# Side-chain chemistry at a nanobody interface with ThiS

The site on the bacterial sulfur carrier protein ThiS posed a mixed chemical problem. Exposed hydrophobic side chains on its strands and loops lay beside a short helix bearing an arginine, so a binder had to cover nonpolar surface while accommodating a positive charge.

Target sequence: MRISVNGETHDVKEQTTIAQLLSELGKNPKFLAVERNRELIPRAKHSDCALEEGDELEIVTLVGGG

Starting nanobody (VHH) sequence: QVQLQESGGGLVQAGDSLRLSCAASGRINSRSIMGWFRQAPGKEREFVAASGEETHIADSVKGRFTISRNNAKNTVYLQMNSLKPEDTAVYYCVALVDYGDDDDPDYDQELYWGQGTQVTVSS

Predicted starting complex, target first:
């Protein structure tokens, strides 16, 4: 299924969670915020949030080099 | 609810220093991350520095900028030394606040942004 991450198209498996996506992207969840369709999804809920076709994610990274 | 108020921006010459402050109104715990992003005209917003359990500084400003925090005042500071024209941007304070406890599955988190303060460095 296809989603948007920071304005770029990204393909993921069905039932992929935000936590799994962050792992695939090599992101450290301690130092970022994720907005899904303009709603902030708290870090504790990343593993319970399954992505859907056409979801728009914004990942705000609070570390350097990113 | 938290509101962030930046101060300390202005017009300076290349080589000068500036210190930005960002005071938070409301409760900010020590686990919260406070920091700074900047956005130059026509460019994407970029990370500058953050203070939380760890301190992180963007590679582009490492060695010139430092971040410090006064938890008693709920205030984060950005000390900017050896300023260059390419540092010209609106500087935004940011706070990522974790309201949930580690034992509660209904964890809540909020991301707050300040209004921004303009820093202009002339050659």
């Amino acid at each position: 299924m296809r989603i948007s991450v920071n304005g770029e198209t990204h393909d993921v498996k069905e039932q992929t969670t935000i936590a799994q996506l962050l792992s695939e992207l090599g992101k450290n969840p301690k130092f970022l915020a994720v907005e899904r369709n303009r709603e902030l999804i708290p870090r504790a809920k990343h593993s319970d949030c399954a992505l859907e076709e056409g979801d728009e994610l914004e990942i705000v990274t609070l570390v350097g080099g990113g | 609810q938290v509101q962030l108020q930046e101060s300390g921006g202005g017009l300076v010459q290349a080589g000068d220093s500036l210190r930005l402050s960002c005071a938070a109104s409301g409760r900010i715990n020590s686990r919260s991350i406070m920091g700074w992003f900047r956005q130059a005209p026509g460019k994407e917003r970029e990370f500058v520095a953050a203070s939380g359990e760890e301190t992180h500084i963007a590679d582009s400003v490492k060695g010139r900028f430092t971040i410090s925090r006064n938890n008693a005042k709920n205030t984060v500071y950005l000390q900017m030394n050896s300023l260059k024209p390419e540092d010209t941007a609106v500087y935004y304070c940011v706070a990522l606040v974790d309201y949930g406890d580690d034992d509660d599955p209904d964890y809540d988190q909020e991301l707050y942004w300040g209004q921004g303060t303009q820093v202009t460095v002339s050659s």

Numbering is sequential along each chain and follows no antibody scheme. All structures and outcomes were computed by a predictive model, and none was confirmed by experiment.

In the starting model, binder residues Ile33, Phe37, Phe47, Ala50, Val94 and Leu96 surrounded ThiS Leu62, while the binder's CDR3 loop reached across ThiS Pro42, Arg43 and Ala44. Each candidate carried swaps chosen by a script and was compared with its parent, the best design so far, here called the incumbent.

## CDR2 and the CDR3 loop

Candidate 1, Ile57Tyr, was predicted to leave the interaction with ThiS about the same. Both side chains at this CDR2 position only grazed ThiS Gly64, so the larger ring apparently found no useful surface to cover. The starting design remained the incumbent.

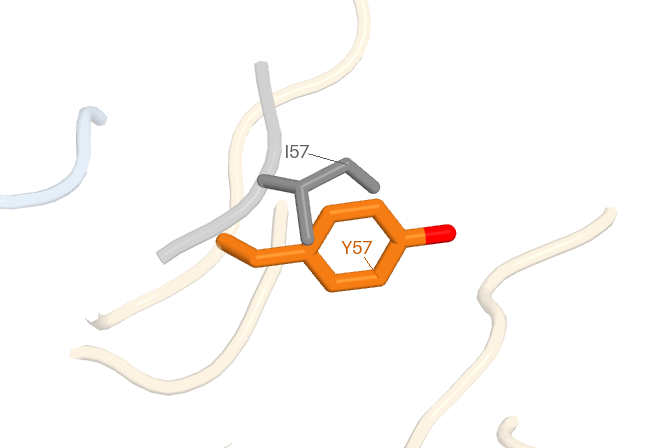
Ile57Tyr, with the old side chain in gray and the new one in orange; target residues, blue in close-ups, are too distant to be drawn here. In every panel, a dashed line is a polar contact in that particular model; the description keeps to bonds found in a majority of the models.

Candidate 2 carried Asp98Glu, and the modelled binder now bound more readily. Both acids formed a salt bridge with ThiS Arg43, but glutamate reaches one methylene further. That length may have let CDR3 settle more favorably, since binder Asp102 also gained a salt bridge to Arg43 and binder Tyr107 came to rest against ThiS Pro42. This candidate became the incumbent.

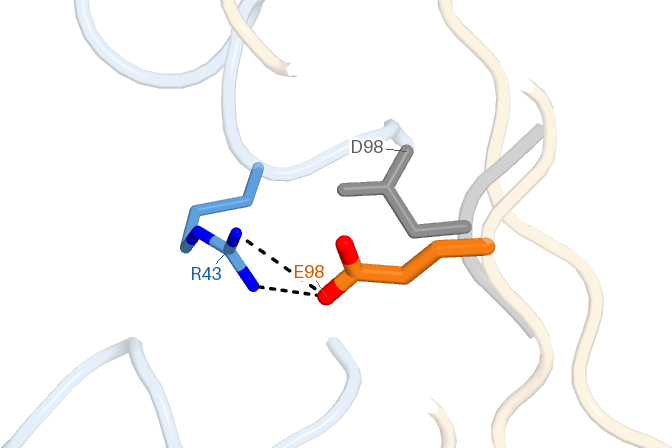
Asp98Glu beside ThiS Arg43.

With the incumbent as the baseline, candidate 3, Pro105Gly + Asp108Lys, lowered predicted affinity. Binder position 105 had no stable target contact before or after, and Lys108 lacked the aspartate's light touch on ThiS Pro42. Binder Tyr107 and Gln109 also lost their packing against that proline. A more flexible loop or a reversed charge near ThiS Arg43 could have been responsible, and the pair was discarded.

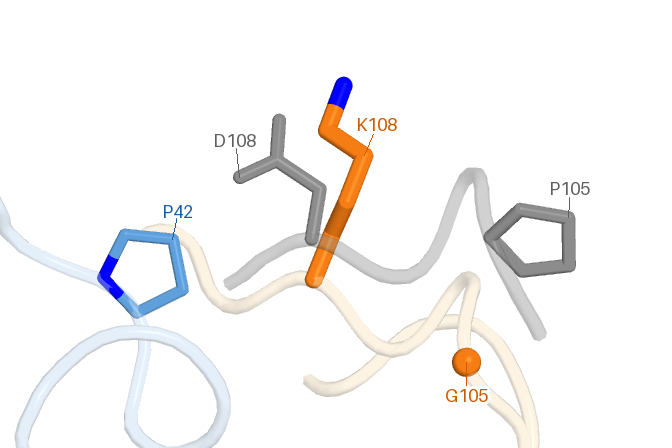
Pro105Gly + Asp108Lys, shown with ThiS Pro42.

Candidate 4, Asp108Glu, came out level with the incumbent in the prediction and was not retained. The charge was preserved, although the marginal contact with ThiS Pro42 disappeared. Binder Leu96 shifted from ThiS Ala33 to Leu32, and binder Glu54 drew away from ThiS Phe31, with no evident net cost.

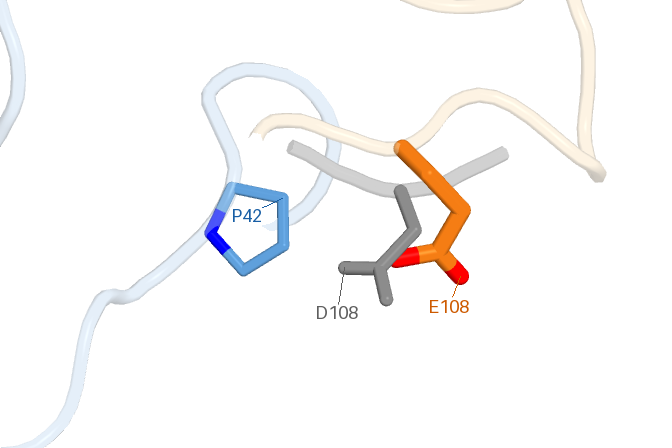
Asp108Glu, shown with ThiS Pro42.

## The hydrophobic patch and its surroundings

Candidate 5 introduced Val94Gln, and binding dropped sharply, according to the model. In the incumbent, this valine at the base of CDR3 made only light contact with ThiS Leu62. The variant could not be placed reliably on the target, so its contacts were unknown, but a longer, polar amide plausibly suited the nonpolar surroundings of Leu62 poorly. Valine was kept.

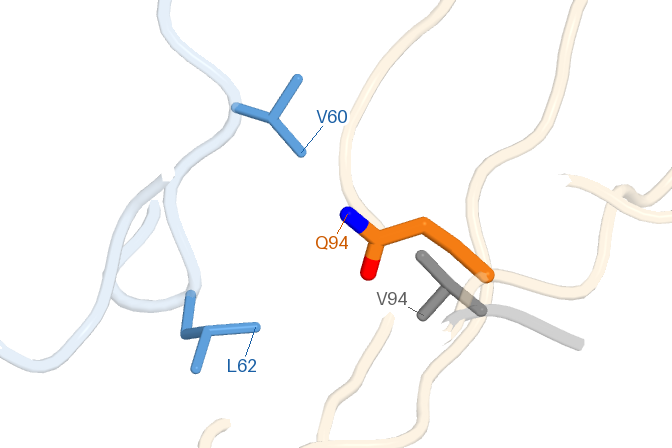
Val94Gln, shown with ThiS Val60 and Leu62.

What candidate 6, Ile57Tyr + Tyr107Pro, did to predicted binding was reduce it. Binder position 57 stayed at the fringe of ThiS Gly64. Tyr107 had lain against ThiS Pro42 and Ala44, whereas proline merely brushed Pro42. Binder Asp106 gained contact with ThiS Ala44, but binder Asp102 lost its salt bridge to ThiS Arg43. Because Ile57Tyr had earlier been neutral, the proline was the likelier cause. Neither swap was carried forward from this candidate.

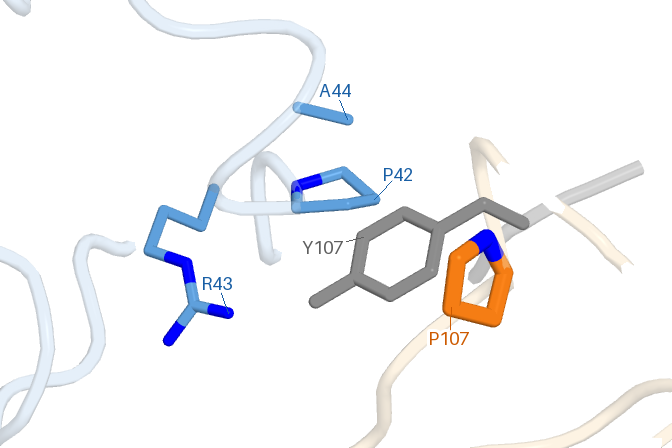
Tyr107Pro, shown with ThiS Pro42, Arg43 and Ala44.

Candidate 7, Gly52Ala + Glu110Phe, strengthened the predicted interaction and became the incumbent. The new methyl group in CDR2 just reached ThiS Phe31, where glycine had made no stable contact, and position 110 skimmed ThiS Leu40 both before and after. Binder Asp59 and Gln109 gained packing against ThiS Gly65 and Leu40, respectively, while binder Glu54 and Leu96 lost theirs against ThiS Phe31 and Ala33. These scattered changes did not single out either swap.

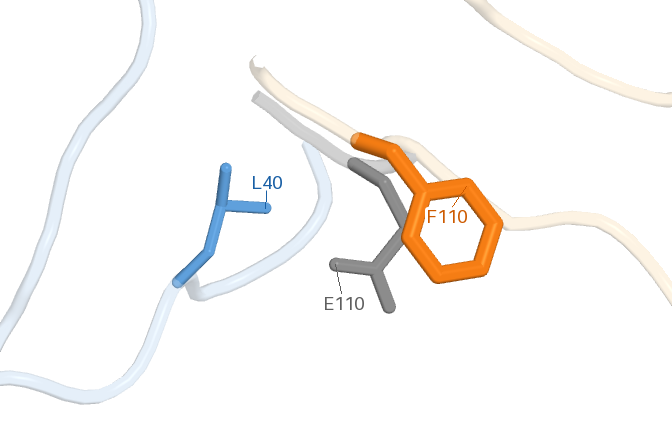
Glu110Phe, shown with ThiS Leu40.

Candidate 8 placed Ile57Tyr on the new incumbent, and the modelled binder bound about as before. Either residue made only glancing contact with ThiS Gly64 and Gly65. Binder Asp59 lost its packing against Gly65, which suggested that this contact mattered little. The incumbent was unchanged.

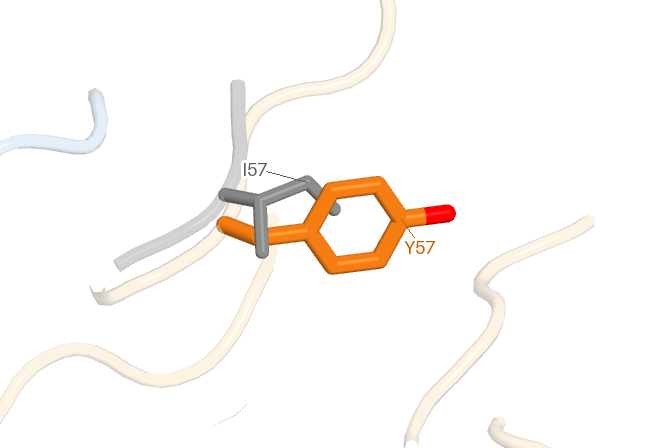
Ile57Tyr, with no target residue near enough to be drawn.

Against the same baseline, candidate 9, Asp108Met, lowered predicted affinity and was set aside. Methionine gave up the faint contact with ThiS Pro42, but glutamate had done so without penalty. The loss of negative charge near ThiS Arg43 was therefore a more plausible explanation, although position 108 showed no salt bridge to the target.

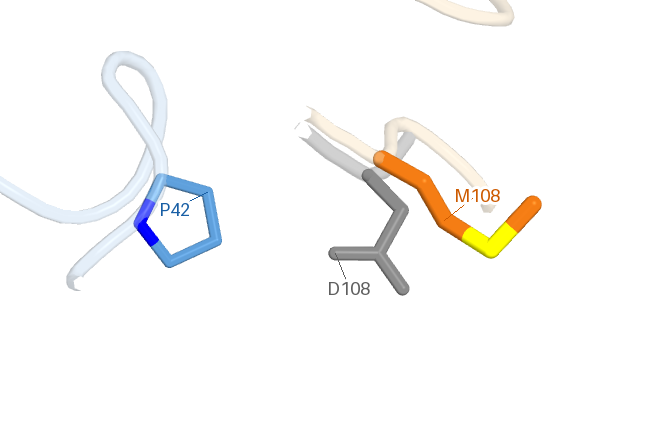
Asp108Met, shown with ThiS Pro42.

Candidate 10, Leu96Asp + Glu98Asp, came out far behind the incumbent in the prediction and was rejected. Leu96 had rested against ThiS Leu32, and Glu98 had paired with ThiS Arg43; the variant gave no dependable binding geometry. Burying a carboxylate against nonpolar surface is costly, and shortening residue 98 undid an earlier gain, so both swaps may have contributed.

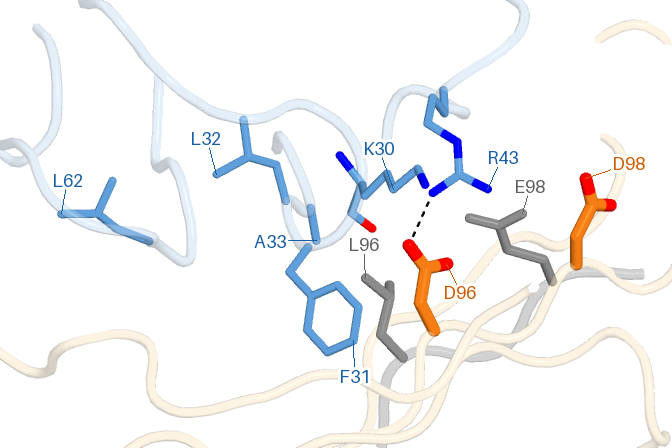
Leu96Asp + Glu98Asp, shown with ThiS Lys30, Phe31, Leu32, Ala33, Arg43 and Leu62.

Candidate 11 introduced Ile57Tyr + Phe110Gly, and binding rose, according to the model. Both positions remained peripheral, 57 near ThiS Gly64 and Gly65, and 110 near ThiS Leu40. Binder Tyr107 and Gln109 now leaned on ThiS Arg43, binder Leu111 replaced Gln109 against Leu40, and binder Asp59 lost its packing against Gly65. Since Ile57Tyr alone had been neutral on this same incumbent, the gain probably depended on Gly110, whose backbone freedom may have helped its neighbors fit. Both swaps entered the new incumbent.

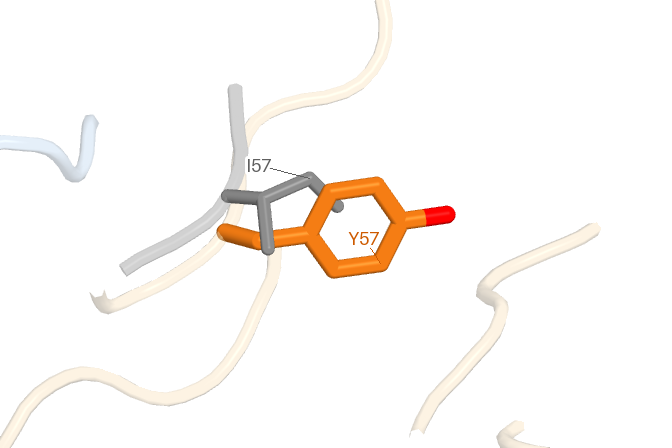
Ile57Tyr, with no target residue within drawing distance.

What candidate 12, Leu96Asp + Glu98Asp, did to predicted binding on this background was reduce it greatly. Leu96 had by now nestled among ThiS Leu32, Ala33 and Leu62, and Glu98 still bridged to ThiS Arg43. Again the model found no trustworthy placement, consistent with a need for nonpolar bulk at 96, though that swap was never tested alone. The incumbent stood.

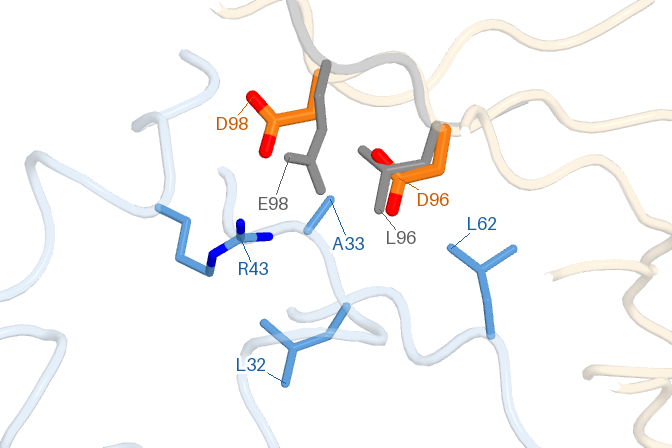
Leu96Asp + Glu98Asp laid onto the earlier design's pose, with ThiS Leu32, Ala33, Arg43 and Leu62.

## CDR3 opposite the ThiS helix

Candidate 13, Tyr107Pro, greatly weakened the predicted interaction and was not kept. The tyrosine had spanned ThiS Pro42, Arg43 and Ala44, and without it the complex could not be modelled with confidence. Proline removes the broad aromatic surface and also restricts the backbone, and either effect could have explained the loss.

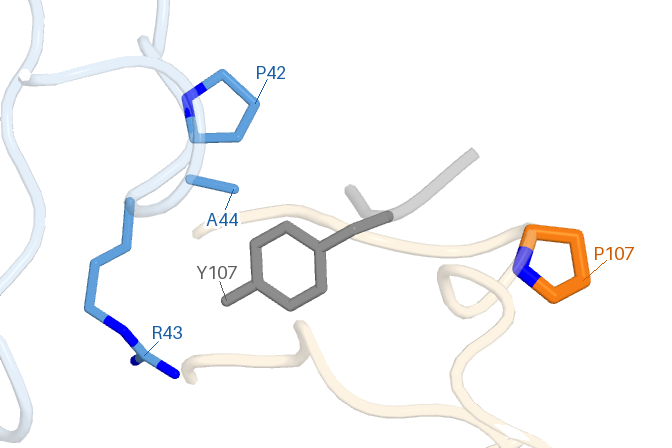
Tyr107Pro laid onto the earlier design's pose, with ThiS Pro42, Arg43 and Ala44.

Candidate 14 carried Tyr107Pro + Asp108Gly, and the modelled binder bound less readily than the incumbent. The tyrosine's broad contact shrank to a light touch on ThiS Pro42, which Gly108 grazed as aspartate had. ThiS Arg43 lost its salt bridge with binder Asp102 and its packing with binder Gln109. The penalty was smaller than for proline alone, perhaps because glycine eased backbone strain, but the pair was discarded.

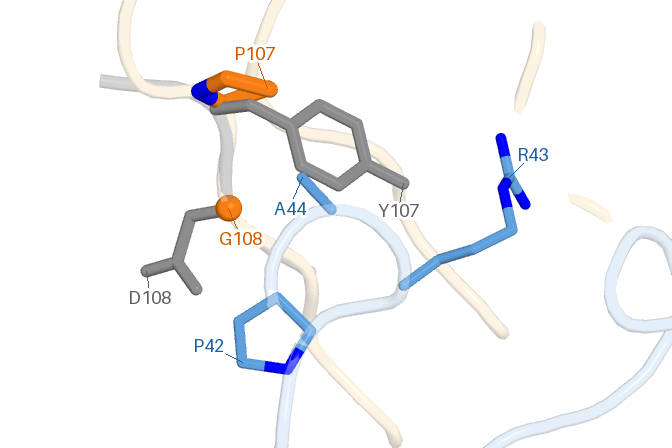
Tyr107Pro + Asp108Gly, shown with ThiS Pro42, Arg43 and Ala44.

Relative to the incumbent, candidate 15, Asp108Tyr + Gln109Leu, lowered predicted affinity by a wide margin and was rejected. Gln109 had fitted against ThiS Pro42 and Arg43 and hydrogen-bonded to the Arg43 backbone. Leucine, whose side chain cannot form that bond, lay against ThiS Leu40 instead, and Tyr108 found no lasting contact. Binder Tyr107 lost its packing against ThiS Arg43 and Ala44, as did binder Leu96 against ThiS Leu32. The amide may have held the loop in register, although the charge at 108 was removed simultaneously.

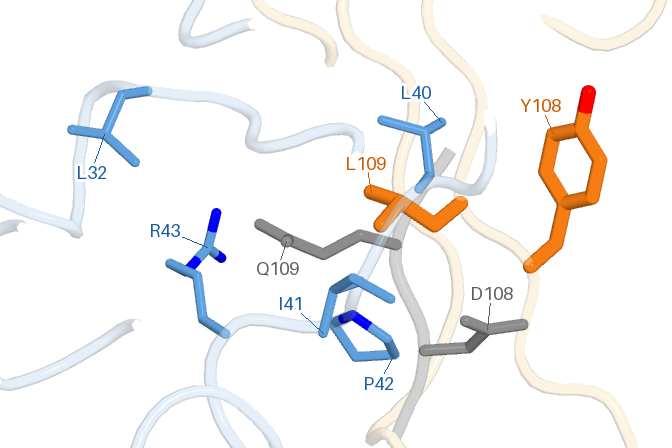
Asp108Tyr + Gln109Leu, shown with ThiS Leu32, Leu40, Ile41, Pro42 and Arg43.

Candidate 16, Pro105Gln + Gln109Ile, came out far behind the incumbent in the prediction and was not retained. No reliable bound arrangement emerged. Isoleucine, like leucine, could not supply a side-chain hydrogen bond to the backbone of ThiS Arg43. Binder Pro105 had no stable target contact, but its replacement could also have altered the shape of the loop.

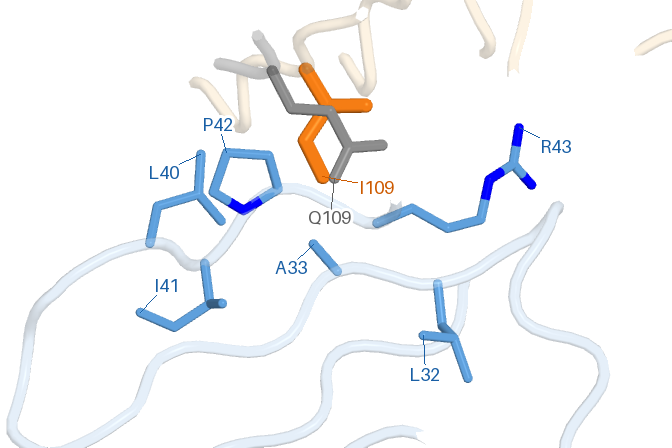
Gln109Ile, shown with ThiS Leu32, Ala33 and Leu40 through Arg43.

Candidate 17 introduced Tyr107Pro + Asp108Met, and binding dropped steeply, according to the model. Pro107 stayed against ThiS Ala44 but no longer covered ThiS Pro42 or Arg43. Met108 made no persistent contact, and the salt bridge from binder Asp102 to Arg43 disappeared. Each swap had been unfavorable alone, so both probably contributed. The incumbent was unchanged.

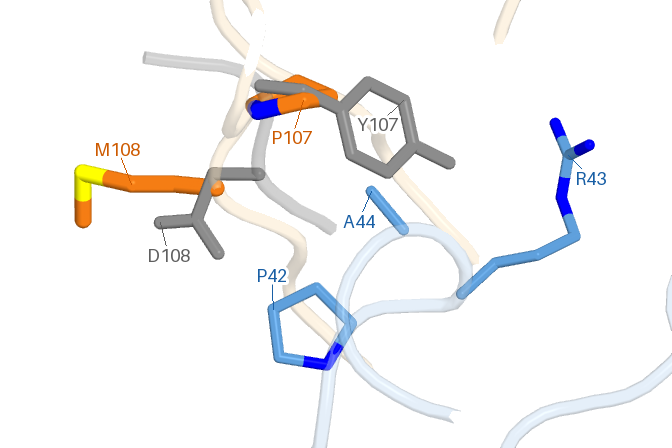
Tyr107Pro + Asp108Met, shown with ThiS Pro42, Arg43 and Ala44.

What candidate 18, Asp102Tyr, did to predicted binding was improve it, making this the new incumbent. A salt bridge with ThiS Arg43 was exchanged for packing against ThiS Arg43 and Ala44. With binder Glu98 already paired to the arginine, an aromatic ring covering that side chain and the neighboring methyl group was plausibly worth more than another carboxylate.

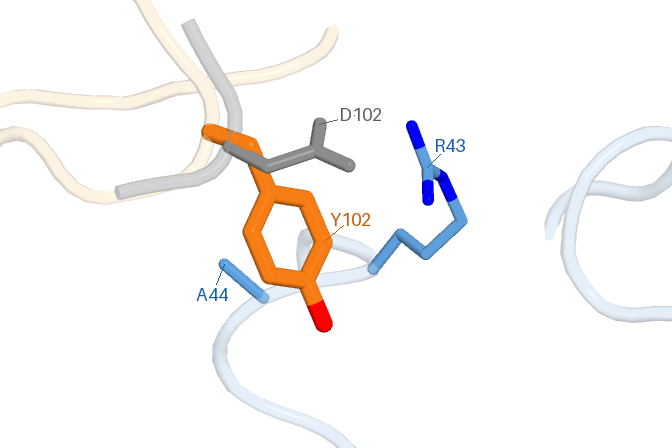
Asp102Tyr, shown with ThiS Arg43 and Ala44.

## The assembled interface

Candidate 18 was the best design overall, carrying Gly52Ala + Ile57Tyr + Asp98Glu + Asp102Tyr + Glu110Gly relative to the start. It was predicted to bind far better than the starting nanobody, although confidence in its modelled interface was moderate.

Final sequence: QVQLQESGGGLVQAGDSLRLSCAASGRINSRSIMGWFRQAPGKEREFVAASAEETHYADSVKGRFTISRNNAKNTVYLQMNSLKPEDTAVYYCVALVEYGDYDDPDYDQGLYWGQGTQVTVSS

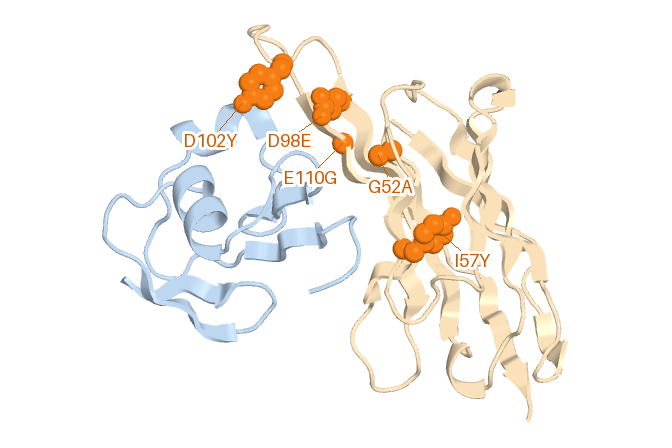
The whole final complex, with ThiS in pale blue, the binder in pale orange and the side chains that differ from the start as orange spheres.

The predictions favored a nonpolar binder surface over ThiS Val60, Leu62 and their neighbors. It was formed by binder Ile33, Phe37, Phe47, Ala50, Val94, Leu96, Leu111 and Trp113, of which only 94 and 96 were varied. Around ThiS Pro42, Arg43 and Ala44, they favored a binder with glutamate at 98 for the salt bridge, tyrosines at 102 and 107 for broad packing, and probably glutamine at 109 for the hydrogen bond to the target backbone. At the binder's periphery, an acid suited 108 and glycine suited 110, while 57 accepted either isoleucine or tyrosine.

The predictions disfavored glutamine at binder position 94, proline at 107 and methionine in place of the acid at 108. Aspartate at 96 and aliphatic replacements for Gln109 also appeared best avoided, although that evidence came only from paired swaps.